# A nanobody against a Flavobacteriales GIY-YIG domain protein

The nanobody covers an exposed β-strand, the neighboring sheet and the last helix of a GIY-YIG domain-containing protein from Flavobacteriales. This surface mixes hydrophobic side chains with accessible backbone groups. All structures and binding effects here are computed, and only experiments could confirm them.

Target: MSYYVYILYSKTLDRYYIGQTQNLEERIKRHNSKHKGFTGKTNDWIILYREVFANRREAIKREKEIKNKKSRKYIEYLLSEK

Starting nanobody: QVQLQESGGGLVMTGGSLRLSCAVSGRTSNIIGAAWFRQAPGKEREFVSGMWYHNGKTYSADSVKDRFTISRDKTKNTVYLQMNSLKPEDTAVYYCAALGQGPPGRGSRIESYAYWGQGTQVTVSS

This is the structural model for those sequences.
């Protein structure tokens, strides 16, 4: 069973979005559809990055860690570092 | 399907310059970045320089970061590597690579790249 933490980008909004899911493909389709919520404001979300976890607790912890930085610079570091 | 075609390799003297090109064709809408890797005889393929398309930011291996510059021509779907101040240790086959969406690793990691060209030889002589 795999859990994903992922980073999306929208050119229209010039914004990143961080999420967690077990079904990445299904979730990205949802993000690109009209719906309530932040990502439903546009349909041009692309996936820049993902991390895979064996358990949900670690995925949620990682998702919160990235979100809590509240830093575009940190996200861009994650995309390129190491 | 995405195809990558490198060109511009050749023989050059130490201290010289060379520009590599990578034509990217096919279903390019899923491509979010590009990079150059290289492989010297008997060595593993190593990261050289890469870029993310969405923000234009580039990143390079420490050994080349002051000498090599990656760039992109969006209208031609072509990626370049400008190589200056070339040294014999830069001799290798240079490969263009492209990132598809949701890569399994970071931009400097070889396993992140879904699409690869055939390579172009660069030889730097003393």

Both chains are numbered sequentially, without an antibody scheme. Each round mutates the template, meaning the best nanobody so far, and the partners named for a mutated residue are always the target's.

## CDR3 at the strand, CDR2 at the helix

The first round pairs Tyr59→Leu with Gly102→Asn. Tyr59 rests on Ser80, while the Gly102 backbone hydrogen-bonds to Ile47 and Arg50. With both mutations, the modelled complex seems more loosely bound. No reliable binding mode emerges, and either change could be responsible.

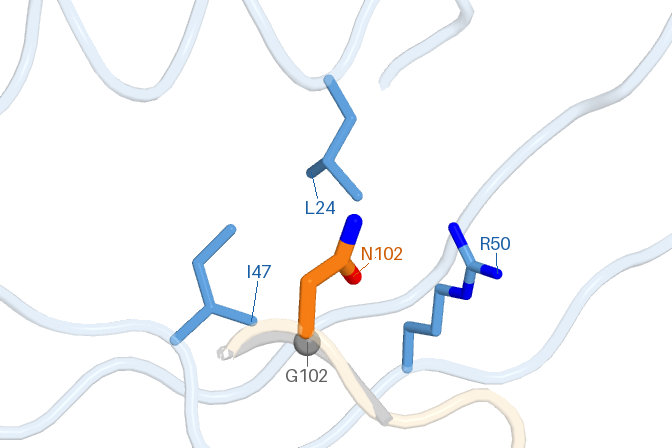
Gly102→Asn near target Leu24, Ile47 and Arg50, with the old residue gray, the new one orange and the target blue. Dashes in these pictures mark polar contacts in a single prediction; some don't hold up in repeat predictions, and the text doesn't count them.

Next, Gly102→Phe alters that same strand-binding glycine alone. Introduced into the template, it produces a predicted loss in binding. The placement is again uncertain. Both replacements add a side chain, so I suspect the loop needs glycine's small size or backbone freedom here.

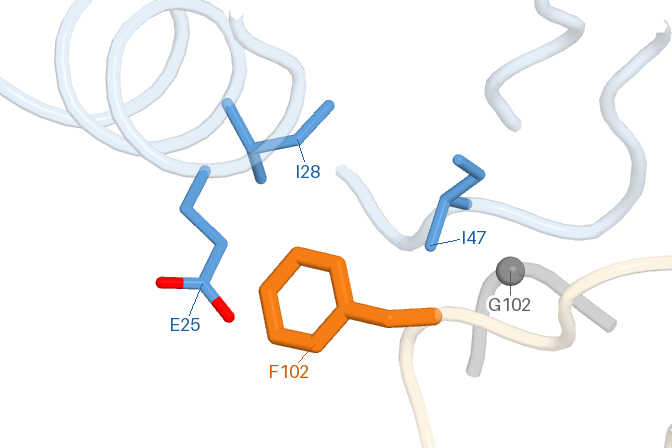
Gly102→Phe near target Glu25, Ile28 and Ile47.

Asn55→Arg replaces a CDR2 residue that hydrogen-bonds to Glu76 on the helix. The predicted binding outlook is strongly negative, and the nanobody has no dependable position. Arginine could in principle pair with glutamate, but may be too long for this spot.

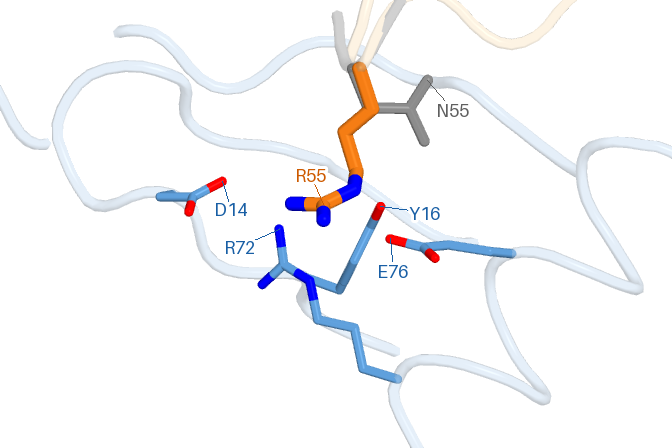
Asn55→Arg near target Asp14, Tyr16, Arg72 and Glu76.

## Around the target's Leu48

Ile32→Phe enlarges the CDR1 side chain lying against Leu48. The change sharply decreases predicted affinity. With no trustworthy complex to inspect, I can only infer that the ring fits poorly where isoleucine sat.

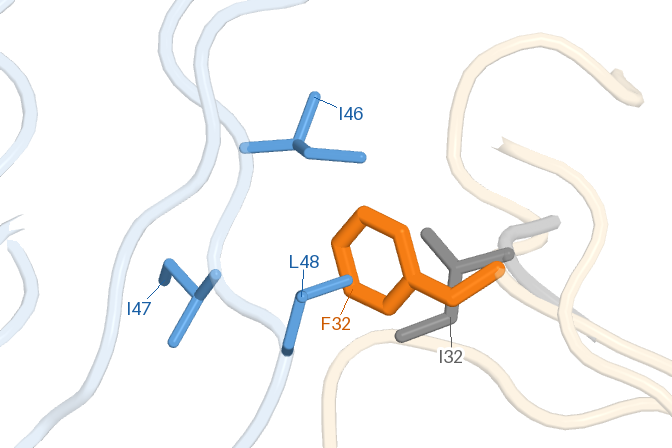
Ile32→Phe overlaid on the template's pose, near target Ile46, Ile47 and Leu48.

His54→Thr removes a CDR2 ring that contacts Tyr9, Tyr16 and Leu48 and hydrogen-bonds to Tyr16. Afterward, the binder is expected to show a large loss in affinity. Its docking is unresolved. Threonine is polar too, but probably too short to span those partners.

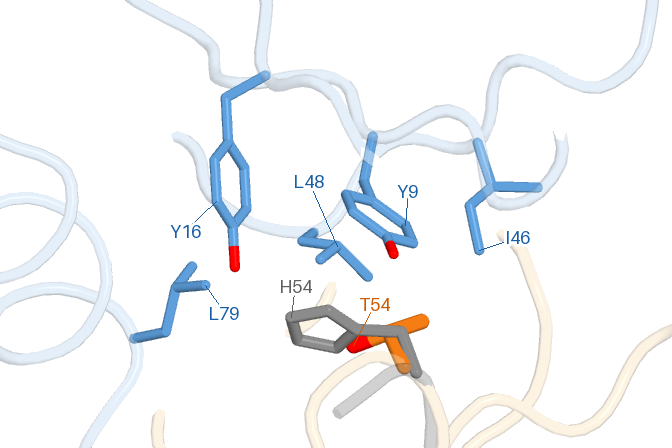
His54→Thr near target Tyr9, Tyr16, Leu48 and Leu79.

Trp52→Arg exchanges a CDR2 indole that lies on Leu48 and Leu79 and hydrogen-bonds to Ser80. With this mutation, the modelled complex seems more tightly bound, and it becomes the template. Arg52 still leans on Leu79 and now hydrogen-bonds to the backbones of Leu48 and Leu79, so exposed carbonyls probably reward a long donor here. CDR3 also rearranges: the binder's Gly102 loses its hydrogen bonds, and its Pro103 moves from target Leu48 to Leu24, Ile47 and Arg50.

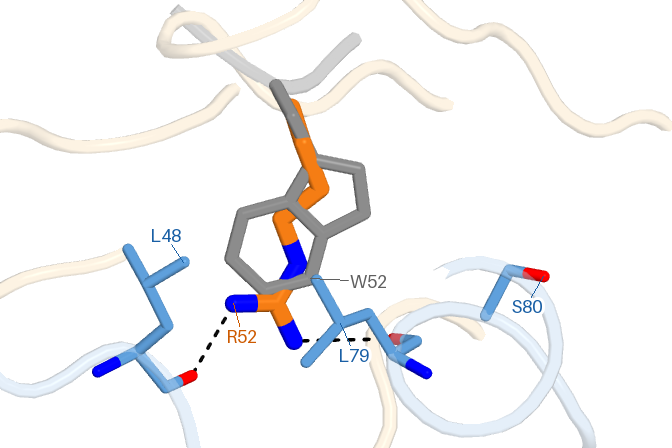
Trp52→Arg near target Leu48, Leu79 and Ser80.

Ile32→Tyr returns to the CDR1 contact with Leu48. In the new template, it produces a large predicted loss in binding and no credible docked structure. The hydroxyl brings no rescue over phenylalanine, again suggesting a poor fit for rings.

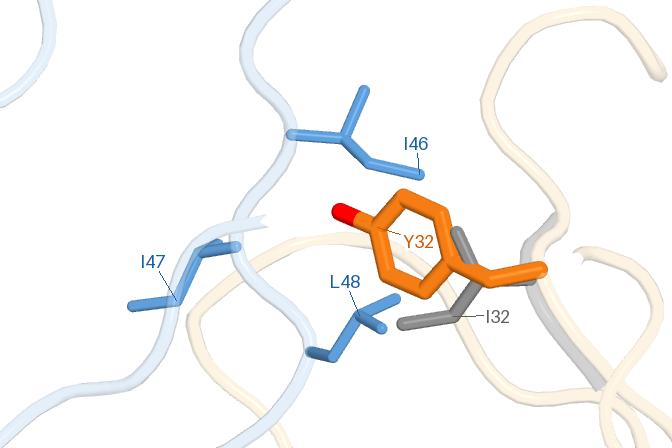
Ile32→Tyr near target Ile46, Ile47 and Leu48.

The next round combines Ile32→Leu, at that same contact, with Gly105→Ile, where glycine only grazes Leu48, Tyr49, Arg50 and Leu79. The predicted outlook is negative. Leu32 still meets Leu48, but Ile105 merely brushes Leu48 and Arg50. The binder's Gln101 stops packing on target Ile46, and its Pro103 leaves target Leu24 and Ile47. The loop may be displaced, though I cannot assign that to either mutation.

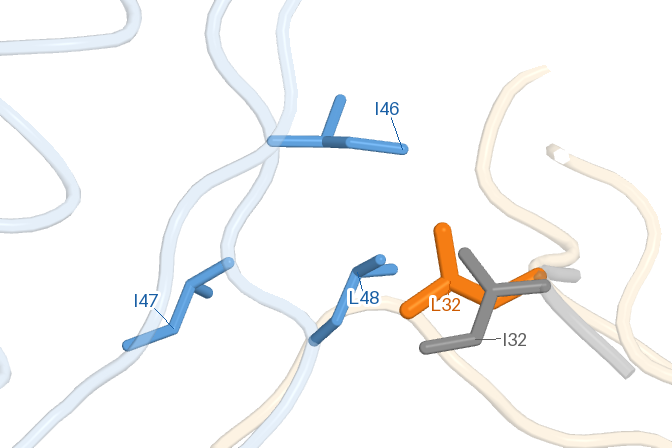
Ile32→Leu near target Ile46, Ile47 and Leu48.

## CDR3 from the target's tail to the strand

Ser108→Gln lengthens a residue that touches Lys82 and hydrogen-bonds to the backbones of Ser80 and Lys82. The change increases predicted affinity and joins the template. Gln108 keeps the Ser80 bond, lies against Glu81 and Lys82, and forms a backbone-to-backbone bond with Glu81. The binder's Gly107 gains a bond to the target's Glu81 backbone, and its Arg106 and Arg109 to the Lys82 backbone. The benefit probably comes from the whole segment settling along the tail.

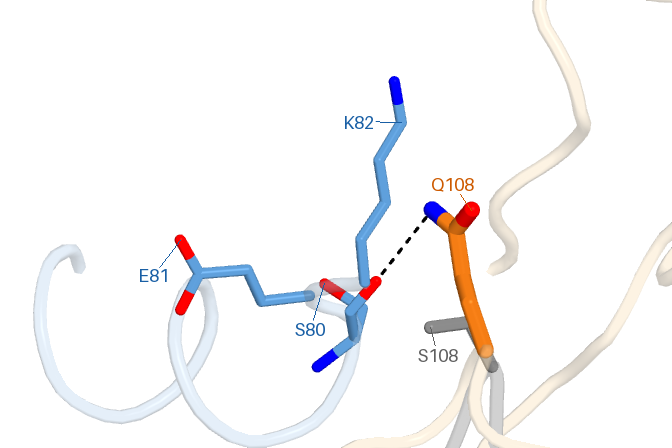
Ser108→Gln near target Ser80, Glu81 and Lys82.

Pro103→Phe replaces the proline now sitting against Leu24, Ile47 and Arg50. The binder is expected to show roughly the template's affinity, so proline stays. Phe103 retains only Arg50, but the binder's Gln101 gains contact with target Ile47, and its Pro104 with Ile47 and Tyr49. The losses and gains plausibly cancel.

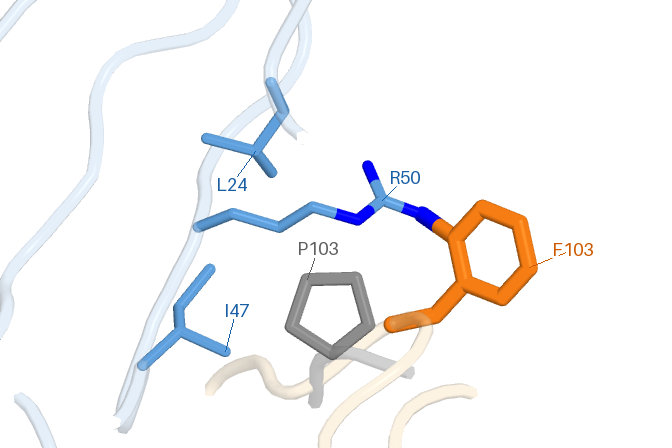
Pro103→Phe near target Leu24, Ile47 and Arg50.

## The sheet face and the end of the helix

His54→Val puts a nonpolar branch where histidine contacts Tyr9, Tyr16 and Leu48. The modelled complex seems far more loosely bound, with no convincing arrangement. Since threonine fares similarly, the site probably needs the ring's reach, its hydrogen bond to Tyr16, or both.

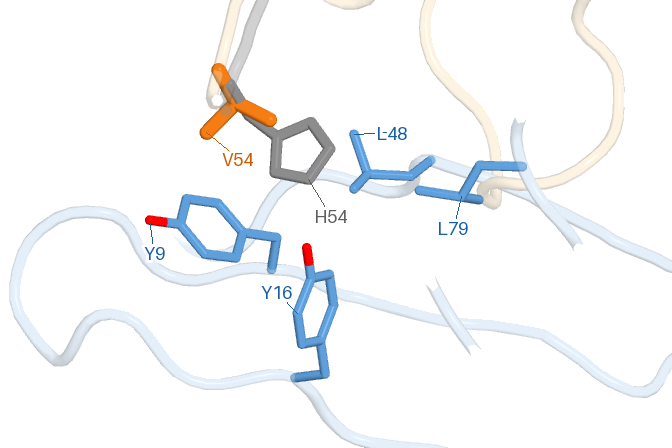
His54→Val overlaid on the template's pose, near target Tyr9, Tyr16, Leu48 and Leu79.

Pro104→Gly strips the ring from a residue that covers Leu48 and pairs its backbone with that of Arg50. In the template, it produces a predicted loss in binding. The Arg50 bond survives, but the Leu48 contact goes. The binder's Pro103 also leaves target Leu24 and Ile47, and its Arg106 loses the bond to target Lys82. Glycine may make the loop too flexible.

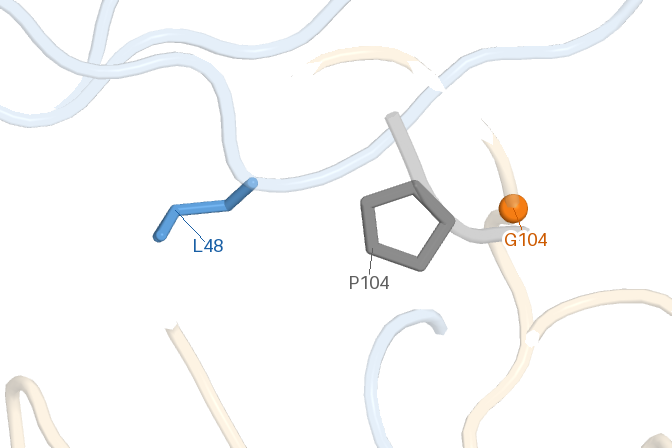
Pro104→Gly near target Leu48.

Ile32→Leu now comes alone, at the CDR1 contact with Leu48. Its predicted outlook is strongly negative, and this time no secure placement is found. Leucine matches isoleucine in size, so branching may matter. The contacts do not explain why the earlier double mutant, on a different template, suffered less.

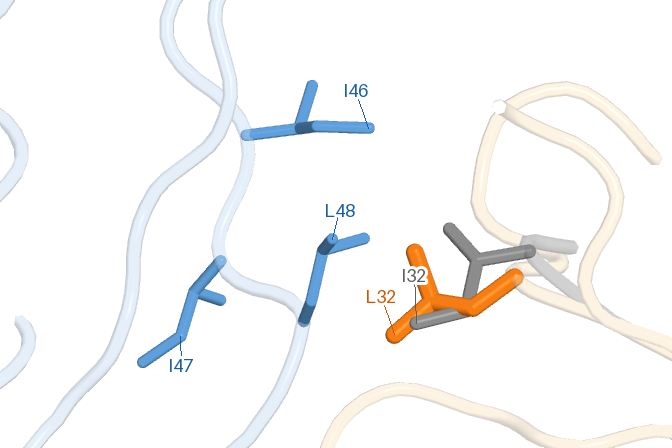
Ile32→Leu overlaid on the template's pose, near target Ile46, Ile47 and Leu48.

Arg52→Glu reverses the charge of the side chain bonded to the Leu48 and Leu79 backbones. The change greatly decreases predicted affinity and leaves the docking uncertain. Tryptophan and arginine can both donate hydrogen bonds, whereas a carboxylate cannot and would probably be repelled by the carbonyls.

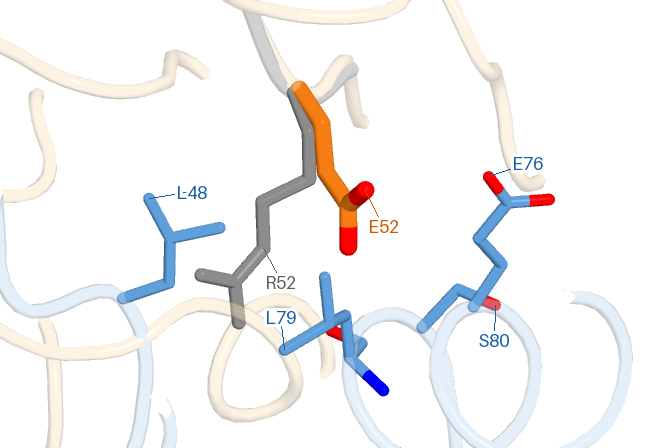
Arg52→Glu overlaid on the template's pose, near target Leu48, Glu76, Leu79 and Ser80.

## CDR3 between the target's Arg50 and Glu81

Arg106→Tyr replaces a residue that lies along Tyr49, Glu81 and Lys82, forms a salt bridge with Glu81 and bonds to the Lys82 backbone, though it sits near the like-charged Arg62. The binder is expected to lose a great deal of affinity. Tyr106 touches only Glu81, and the binder's Pro103 leaves target Leu24 and Ile47. Losing the salt bridge and packing probably outweighs any relief from repulsion.

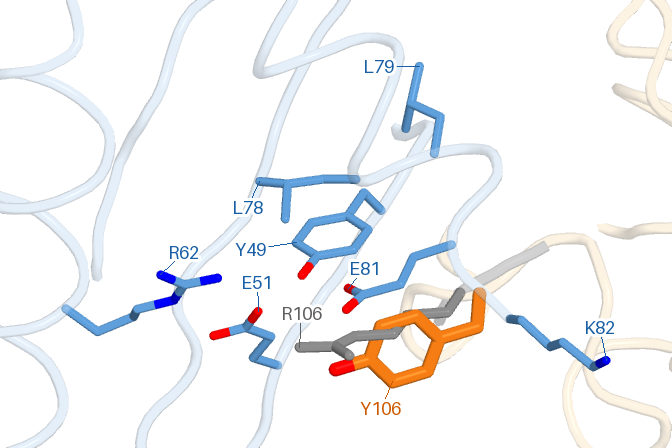
Arg106→Tyr near target Tyr49, Arg62, Glu81 and Lys82.

Pro104→Ala comes together with Arg106→Lys, changing both the proline on Leu48 and the arginine paired with Glu81. The modelled complex seems more tightly bound, and both mutations are kept. Lys106 preserves the salt bridge and packing, without the close approach to Arg62 or the Lys82 backbone bond. Ala104 gives up Leu48 but holds the Arg50 bond. The binder's Pro103 loses its contacts, while its Gln101 packs against and bonds to target Ile47 and its Gly102 regains target Arg50. Reduced repulsion and a reseated loop may both help, but neither mutation is tested alone.

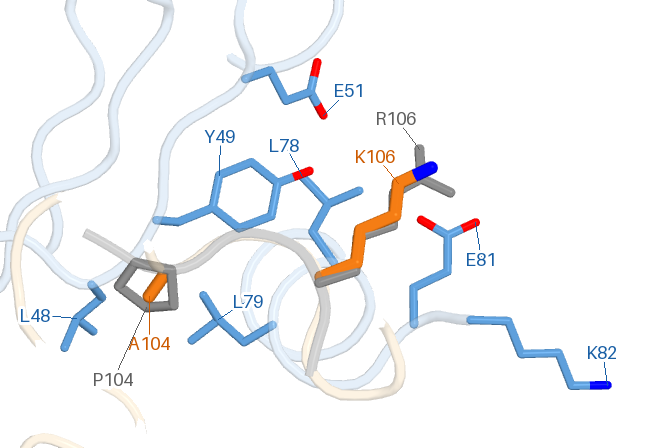
Pro104→Ala and Arg106→Lys near target Leu48, Tyr49, Glu81 and Lys82.

## What this surface wants

The best design carries Trp52→Arg, Pro104→Ala, Arg106→Lys and Ser108→Gln. It is predicted to bind far better than the starting nanobody, with moderate confidence in the interface.

Final nanobody: QVQLQESGGGLVMTGGSLRLSCAVSGRTSNIIGAAWFRQAPGKEREFVSGMRYHNGKTYSADSVKDRFTISRDKTKNTVYLQMNSLKPEDTAVYYCAALGQGPAGKGQRIESYAYWGQGTQVTVSS

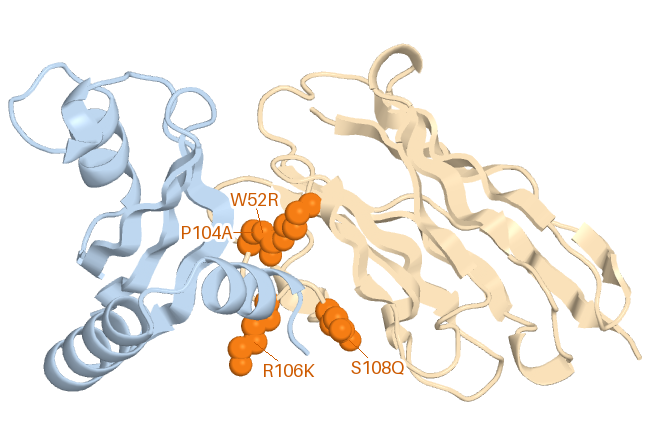
The final complex, with the target pale blue, the binder pale orange and the mutated side chains as orange spheres.

On the sheet, the predictions favor the binder's Ile32 against target Leu48, and its His54 across target Tyr9, Tyr16 and Leu48. At binder position 52, they favor a long, positive donor that reaches the target's Leu48 and Leu79 backbones.

CDR3 does best when it hydrogen-bonds to the target's backbone at Ile47, Arg50 and Leu79 through Glu81. That goes with glycine at binder position 102, a positive charge at 106 facing target Glu81, and glutamine at 108. Position 103 tolerates proline or phenylalanine, and alanine serves at 104 alongside Lys106.

In the binder, the predictions argue against aromatics or leucine at 32, an acid at 52, short branched residues at 54, arginine at 55, bulk at 102, glycine at 104 and tyrosine at 106.